Target, an MmcQ/YjbR family DNA-binding protein from Actinomadura: MGGLDDVRRTLLALPDTEEVPGRNGHTYFRTSGTIFTWVTEDERKAMVKAMRAEQSALVAEAPEIYEPGYSSGRFGWVVVHLAKVPADELAELLNEAWRLTHRPPRQR

Starting design, a 92-residue minibinder: DFSHLKGPEREFAERRQRTVEKRDTVYVLLRRIELHIRQFFQRTEGASGREREREFRELIAKIERILELIGELRREIARQARELGILGEFLD

This is the structural model for those sequences.
């Protein structure tokens, strides 16, 4: 299966996670009201939320697969080349992005 | 955020933060060794001897790359820690 289908399979199985189509043809995924991953219209790249240390580690280890994206505060987004990333590594990264973002509803 | 600090104190805090970020990067790289080992066993479940040998060579190459990166970070952390000690003496 292709990269976007792998992203969908991984993310839509997670709690409180939904796919949101973007105005520019990008495919967005959000949990708890917050976007944490999106895939470019041409389906070649995914932008994935990560901690700065993970962004640094991934880019250092495999610059042919991972590039630095936007960084703000403690987060550093990772640009993932979907044709190059192993599926099991992509799944791990996507699960982590969800864990960083998901907030259970306030409990009563 | 160190914007409330003055020149030498701000420089000290910013250098300390960059050192901590490098330490955290080392922790992530160590975790990725575990990830690659786990993935090796998953990918080679039921594999032929030749497929397993190929995957093992790739695993070793990934681990060697990560260890090289950790070594570079360790040396940089040690250098920065020495510089922080010198800066701390001037601030006292």
């Amino acid at each position: 299966m292709g990269g976007l289908d792998d992203v969908r399979r991984t993310l839509l199985a997670l709690p409180d996670t939904e796919e949101v189509p973007g105005r520019n043809g990008h495919t967005y995924f959000r949990t708890s009201g917050t976007i944490f991953t999106w895939v470019t219209e041409d389906e070649r790249k995914a932008m994935v939320k990560a901690m700065r240390a993970e962004q640094s580690a991934l880019v250092a280890e495999a610059p042919e697969i991972y590039e630095p994206g936007y960084s703000s505060g403690r987060f550093g987004w990772v640009v993932v080349h979907l044709a190059k990333v192993p599926a099991d590594e992509l799944a791990e990264l996507l699960n982590e992005a969800w864990r960083l973002t998901h907030r259970p509803p306030r409990q009563r | 955020d160190f914007s409330h600090l003055k020149g030498p104190e701000r420089e000290f805090a910013e250098r300390r933060q960059r050192t901590v970020e490098k330490r955290d990067t080392v922790y992530v790289l160590l975790r990725r060794i575990e990830l690659h080992i786990r993935q090796f066993f998953q990918r080679t479940e039921g594999a032929s001897g030749r497929e397993r040998e190929r995957e093992f060579r790739e695993l070793i190459a990934k681990i060697e790359r990560i260890l090289e990166l950790i070594g570079e970070l360790r040396r940089e952390i040690a250098r920065q820690a020495r510089e922080l000690g010198i800066l701390g003496e001037f601030l006292d």

The site was mostly helical. Target Ala53, Ser56, Ala57, Leu58 and Ala60 formed an uncharged patch beside the acidic Glu54, Glu61, Asp88, Glu89 and Glu92. The binder's first helix made most of the contacts, and its second reached target Ala60 and Glu61. All structures and binding changes here were computed, not measured. Each mutant was compared with the parent, the best design so far, which stayed in place unless noted. Mutations were always in the binder.

The first mutant combined Arg32 to Lys, Gln39 to Tyr and Ile66 to Tyr. Arg32 had touched target Leu58 and formed salt bridges with Glu61 and Glu89, while Gln39 lay against target Asp88 and Ile66 against Glu61. The set was predicted to be strongly deleterious. The binder shifted, and Lys32 paired with target Glu54 instead. Binder Tyr66 hydrogen-bonded to target Glu61, but losing arginine's bridges may have outweighed that.

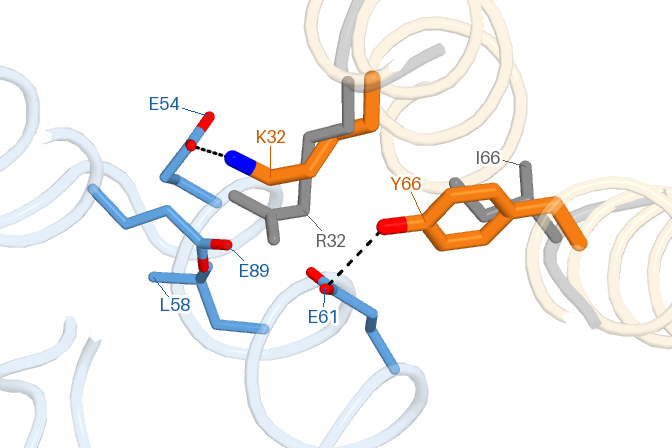
Arg32 to Lys and Ile66 to Tyr near target Glu54, Leu58, Glu61 and Glu89, with old side chains gray, new ones orange and target residues blue. Only one of the repeated predictions is pictured each time, with dashes for its possible hydrogen bonds; a bond that most other predictions lack is treated as absent in the text.

Next came Leu29 to Met, Arg43 to Ser and Leu69 to Trp. The leucines had rested on target Ala57 and on Ala60 and Glu61, respectively, and Arg43 had bridged to target Asp88. The prediction was strongly deleterious. Met29 kept its contact, but Ser43 had no steady partner and Trp69 retained only target Ala60, so the last two were the likelier causes.

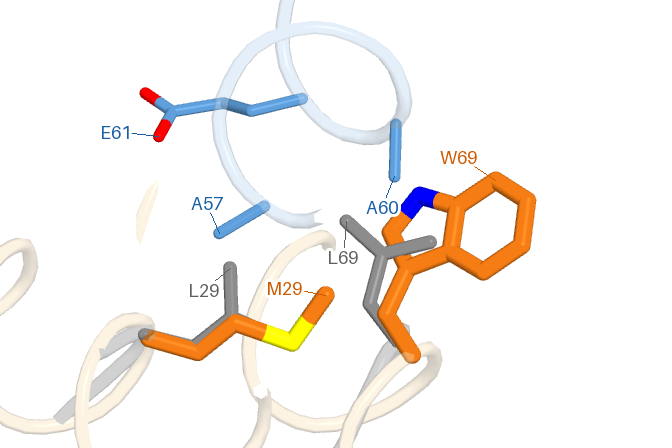
Leu69 to Trp and Leu29 to Met beside target Ala57, Ala60 and Glu61.

Val28 to Phe, at a position touching target Ala53, Glu54 and Ala57, was joined by Arg32 to Lys and Arg43 to Tyr at two salt-bridging positions. A strongly deleterious effect was predicted. The pose shifted, Phe28 lost target Ala57 and Tyr43 only grazed Asp88. Lys32 kept its bridges but left target Leu58, suggesting that charge alone could not preserve the fit.

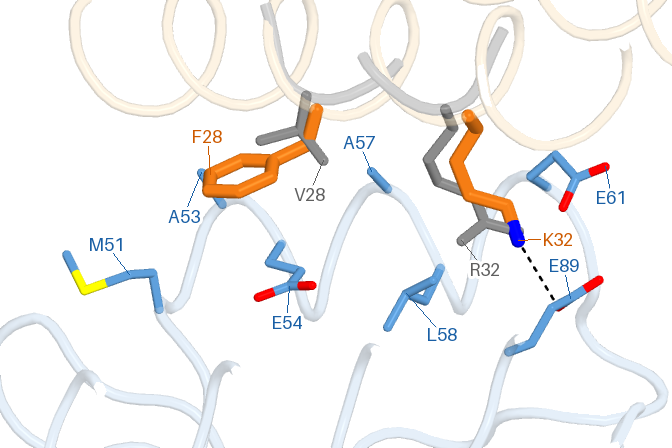
Val28 to Phe and Arg32 to Lys with target Ala53, Glu54, Leu58, Glu61 and Glu89.

Leu35 to Gly and Arg38 to Tyr changed the residues facing target Glu92, which the leucine had touched and the arginine had bridged. The pair was predicted to be neutral. Neither replacement made steady contact, though binder Arg32 settled against target Glu61. The Glu92 contacts apparently contributed little.

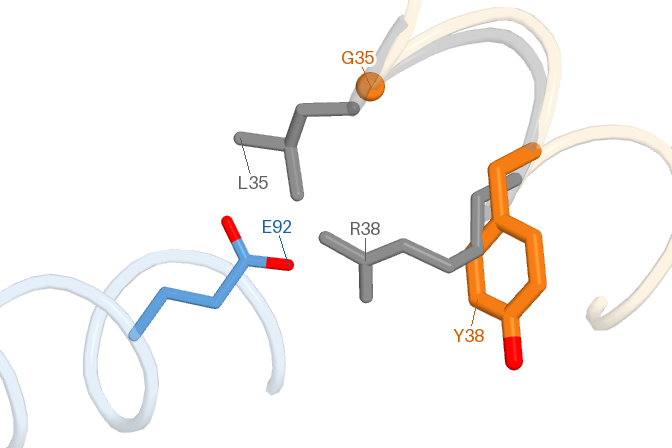
Leu35 to Gly and Arg38 to Tyr opposite target Glu92.

Leu29 to Arg, Arg32 to Leu and Arg38 to Glu altered the residues meeting target Ala57, the Glu61 and Glu89 pair, and Glu92. This mutant was predicted to be strongly deleterious. It could not be placed reliably on the target. Plausibly, the charges were now mismatched, with arginine facing an uncharged patch and glutamate facing an acid.

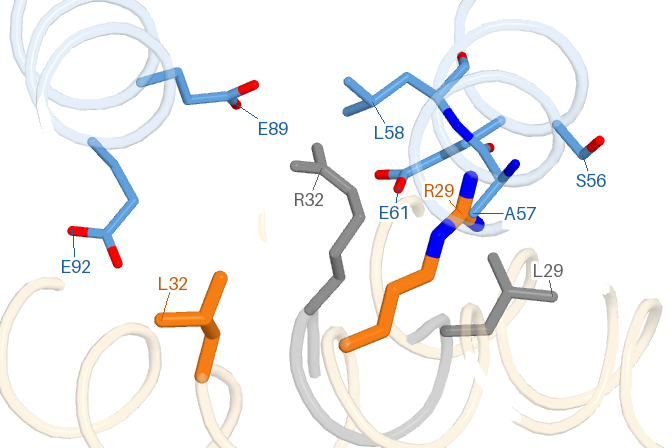
Arg32 to Leu and Leu29 to Arg, laid onto the parent's pose near target Ala57, Leu58, Glu61 and Glu89.

Gln39 to Leu replaced a side chain lying against target Asp88, and Arg82 to Ala one with no steady target contact. Together they were predicted to be beneficial. Leu39 touched both target Asp88 and Glu89, and binder Arg43 and Lys62 gained salt bridges to Glu89. Leucine may have fitted against the acids' carbon atoms while leaving their charged ends available, though Ala82 could also have contributed. This mutant became the parent.

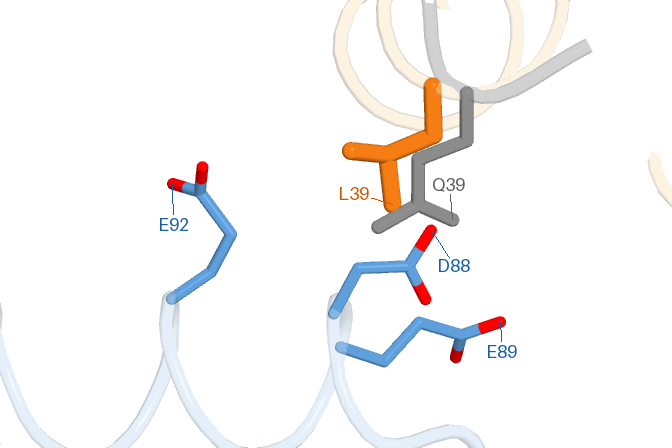
Gln39 to Leu beside target Asp88, Glu89 and Glu92.

Thr25 to Gly was paired with Arg38 to Gln. The threonine had sat on target Ser56 and Ala57, and the arginine had bridged to Glu92. The result was predicted to be strongly deleterious. Gly25 just brushed target Ala53, Gln38 scarcely reached Glu92, and binder Val28 and Leu29 slipped off Ala57. Since losing Arg38 had been tolerated before, glycine, which lacks a side chain and destabilizes helices, was the stronger suspect.

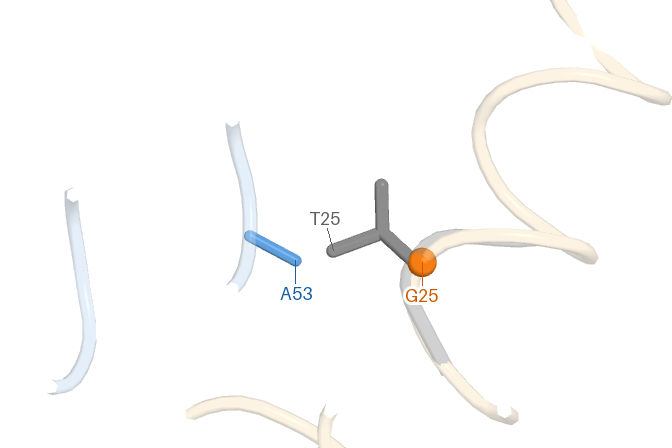
Thr25 to Gly near target Ala53, with the parent laid onto the mutant's pose.

Val28 to Ala, on target Ala53, Glu54 and Ala57, came with Glu11 to Asp and Ala78 to Leu, both at positions without steady target contact. The prediction was beneficial. Ala28 kept target Ala53 and Glu54, and binder His36 now leaned on Glu61 as well as hydrogen-bonding to it. A smaller, helix-favoring residue may have seated the helix better, but the other mutations could have mattered. All three were carried into the new parent.

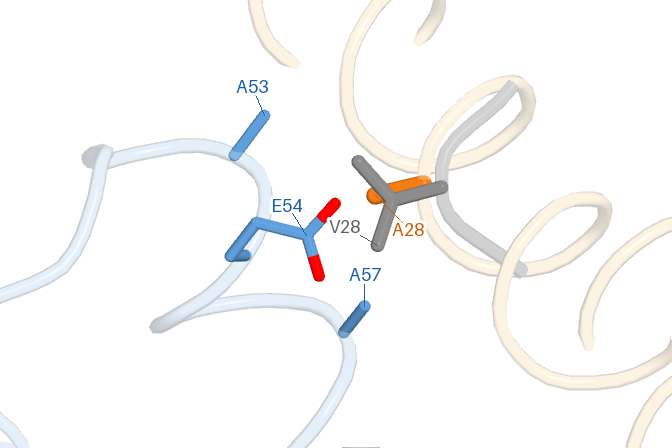
Val28 to Ala against target Ala53, Glu54 and Ala57.

The following mutant carried Arg32 to Asn, Leu35 to Asp and Leu69 to Ile, where the old residues had engaged target Leu58, Glu61 and Glu89, then Glu92, then Ala60 and Glu61. It was predicted to be deleterious. The binder adopted a different pose, with Asn32 by target Thr34 and Ile35, Asp35 bridging to target Arg30, and Ile69 on target Tyr70 and Ser72. Removing a positive charge and adding a negative one probably made the acidic site less attractive.

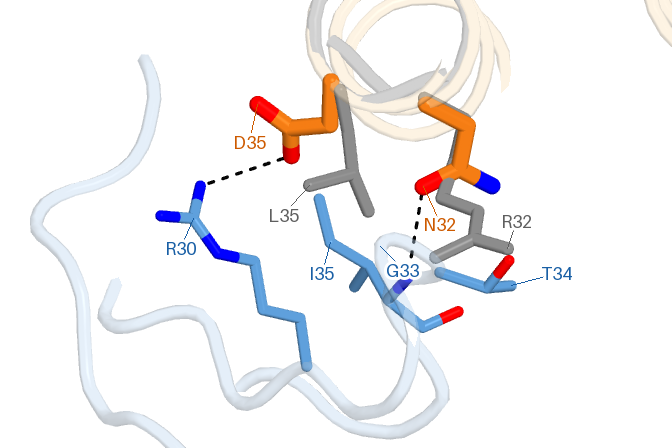
Arg32 to Asn and Leu35 to Asp near target Arg30, Gly33, Thr34 and Ile35, with the parent laid onto the mutant's pose.

Arg32 to Tyr, Leu35 to Asn and Lys62 to Tyr were made together. Both basic residues had bridged to target Glu89, Arg32 also to Glu61, and Leu35 had touched Glu92. The combination was predicted to be strongly deleterious. No dependable pose emerged, perhaps because so much charge pairing was removed at once.

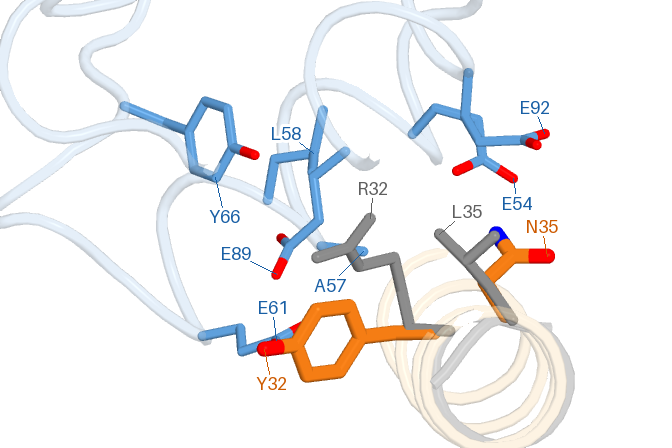
Arg32 to Tyr and Leu35 to Asn, laid onto the parent's pose near target Leu58, Glu61, Glu89 and Glu92.

Leu35 to Glu and Leu69 to Ala replaced the leucines on target Glu92 and on Ala60 and Glu61. A deleterious effect was predicted. Glu35 put a negative charge close to target Glu92, and Ala69 hardly reached Ala60. Repulsion, lost packing or both could have been responsible.

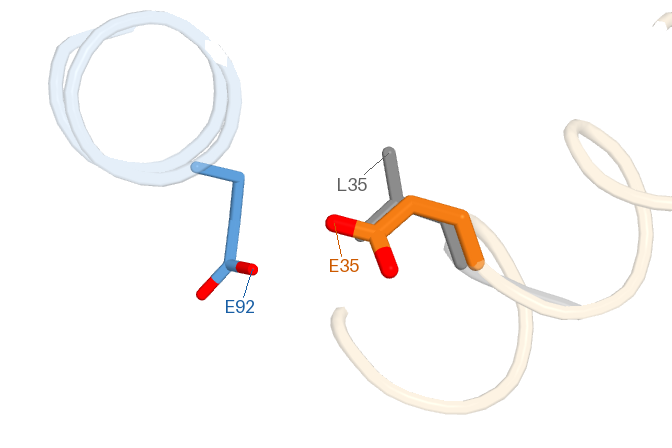
Leu35 to Glu next to target Glu92.

Glu21 to Asp and Arg65 to Tyr changed residues that in this parent only skimmed target Arg52 and the Ala60 and Glu61 pair, respectively. The mutant was predicted to be neutral. Asp21 bridged to target Arg52 and Tyr65 lay against Glu61. However, binder Leu69 lost target Glu61 and Lys62 switched from Glu89 to Glu61, so gains and losses may have cancelled.

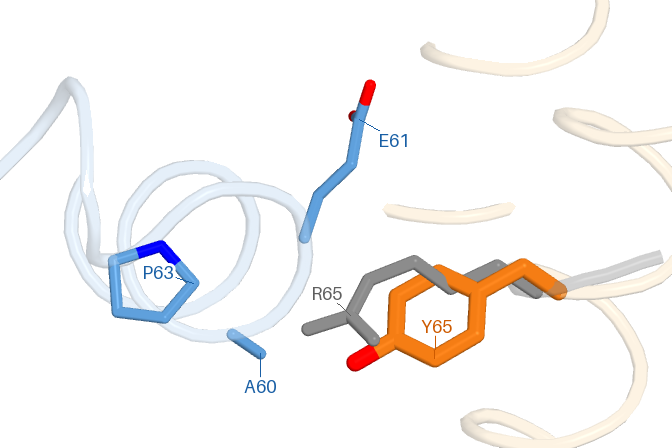
Arg65 to Tyr near target Ala60, Glu61 and Pro63.

Leu29 to Phe, over target Ala57, was combined with Thr19 to Val, which had no steady partner. Their predicted effect was neutral. Phe29 extended to target Ala60 as well, suggesting room for a larger hydrophobic group but little reward for it.

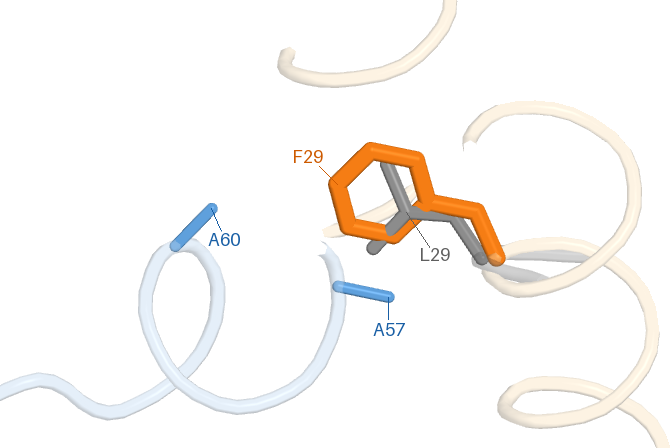
Leu29 to Phe over target Ala57 and Ala60.

Asp24 to Phe, Arg31 to Asn and Leu39 to Tyr followed. Asp24 had grazed target Ala53, Arg31 had bridged to Glu54, and Leu39 had touched Asp88 and Glu89. The trio was predicted to be deleterious. Phe24 and Tyr39 kept similar contacts, but Asn31 had no steady partner and binder Lys62 lost target Glu89. The missing salt bridges offered the simplest explanation.

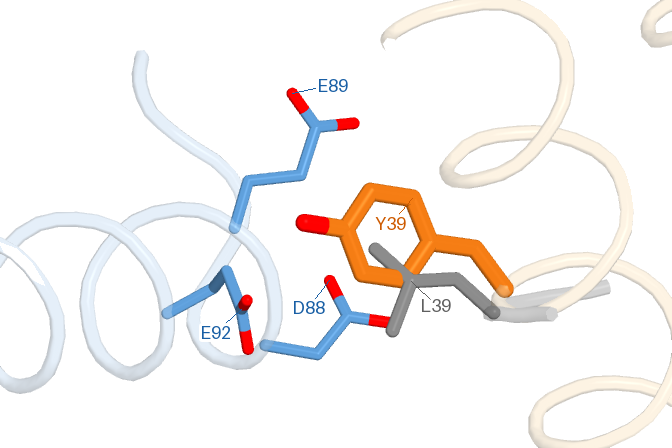
Leu39 to Tyr beside target Asp88, Glu89 and Glu92.

Arg38 to Glu and Leu39 to Val altered neighbors contacting target Glu92 and the Asp88 and Glu89 pair. This too was predicted to be deleterious. Glu38 made no steady contact, and Val39 barely reached target Asp88. Valine was probably too short, and an added acid may have been unwelcome on this face.

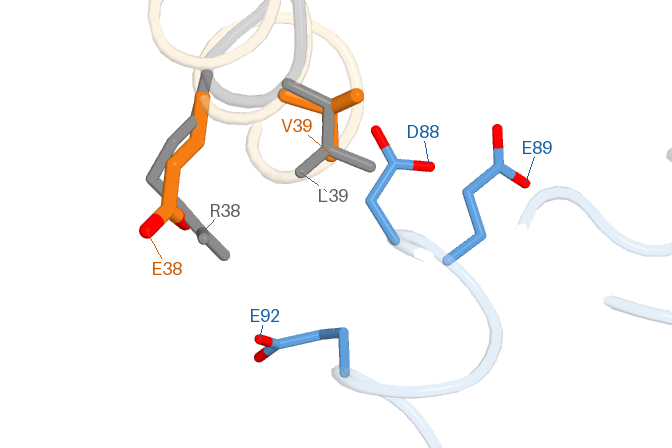
Leu39 to Val and Arg38 to Glu with target Asp88, Glu89 and Glu92.

Glu21 to Leu, at the fringe near target Arg52, accompanied Arg38 to Trp, at the bridge to Glu92. The prediction was neutral. Leu21 nestled against target Arg52 and Ala53, while Trp38 only brushed Glu92. The bridge again seemed dispensable, unless the new packing offset its loss.

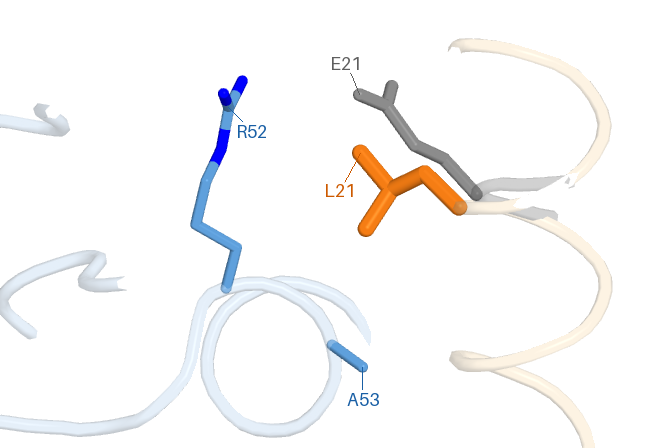
Glu21 to Leu beside target Arg52 and Ala53.

Leu29 to Met and Arg38 to Lys were conservative mutations opposite target Ala57 and Glu92. They were predicted to be neutral. Both kept their partners, consistent with their similar chemistry, although binder Leu69 lost contact with target Glu61.

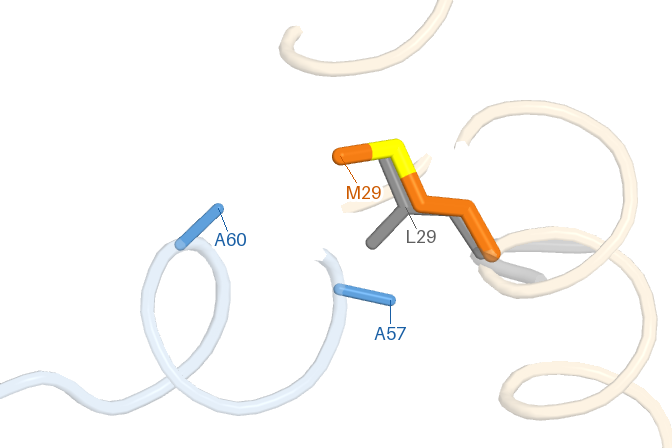
Leu29 to Met over target Ala57 and Ala60.

Arg32 to Tyr and Leu69 to Tyr changed residues that had both met target Glu61, the arginine also contacting Leu58 and Glu89, and the leucine Ala60. The pair was predicted to be strongly deleterious. Tyr32 touched target Leu58 and Glu61 and hydrogen-bonded to Glu89, but Tyr69 kept only Ala60, and binder His36 lost Glu61. An uncharged ring was probably a poor substitute for arginine between these acids.

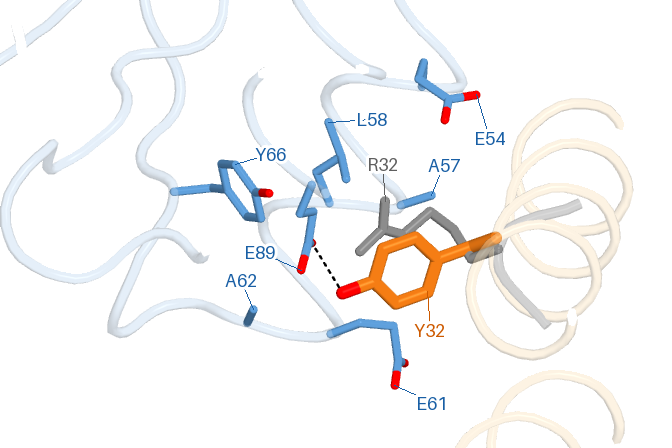
Arg32 to Tyr among target Leu58, Glu61 and Glu89.

Thr25 to Val, on target Ser56 and Ala57, was tested with Glu14 to Leu, which had no steady contact. A neutral outcome was predicted. Val25 kept both partners and added target Ala53, suggesting that threonine's shape mattered more than its hydroxyl.

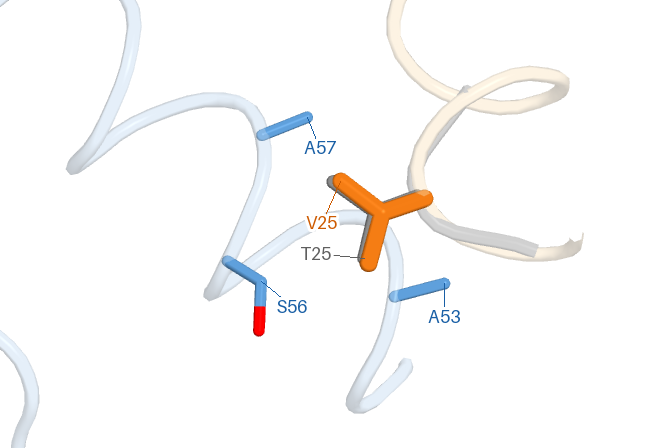
Thr25 to Val against target Ala53, Ser56 and Ala57.

The best design carried Glu11 to Asp, Val28 to Ala, Gln39 to Leu, Ala78 to Leu and Arg82 to Ala. It had a confidently modelled interface and was predicted to bind far better than the start.

Final design: DFSHLKGPERDFAERRQRTVEKRDTVYALLRRIELHIRLFFQRTEGASGREREREFRELIAKIERILELIGELRREILRQAAELGILGEFLD

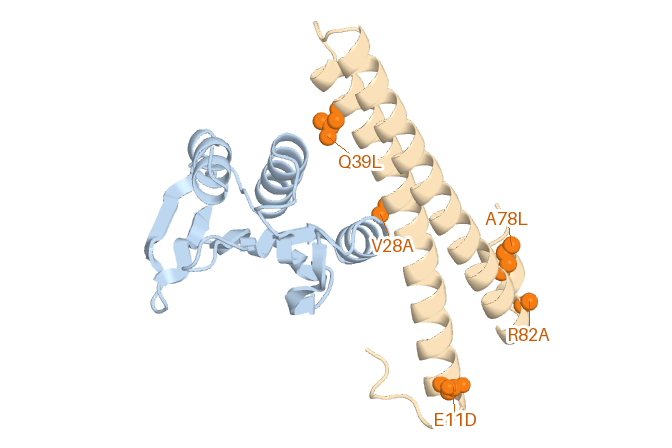
The final complex, with the target pale blue, the binder pale orange and side chains that differ from the start as orange spheres.

Because mutations came in groups, preferences at single positions remained inferences. The predictions favored positive charges facing the target's acids, above all binder Arg32 between target Glu61 and Glu89. Every mutant replacing it fared worse, even with lysine. Binder Arg31, Arg43 and Lys62, paired with target Glu54, Asp88 and Glu89, also seemed worth keeping, as did the hydrogen bond from His36 to target Glu61.

For packing, the predictions favored threonine or valine at binder position 25, alanine at 28 and a hydrophobic residue at 29, over the target's alanine-rich patch. They also favored leucine at 39, against target Asp88 and Glu89, and at 69, against Ala60 and Glu61. Binder positions 21, 35, 38 and 65 were more forgiving. The choices to avoid were acids at 35 or 38 facing target Glu92, glycine at 25, valine at 39, and aromatic rings at 28, 32, 39 or 69.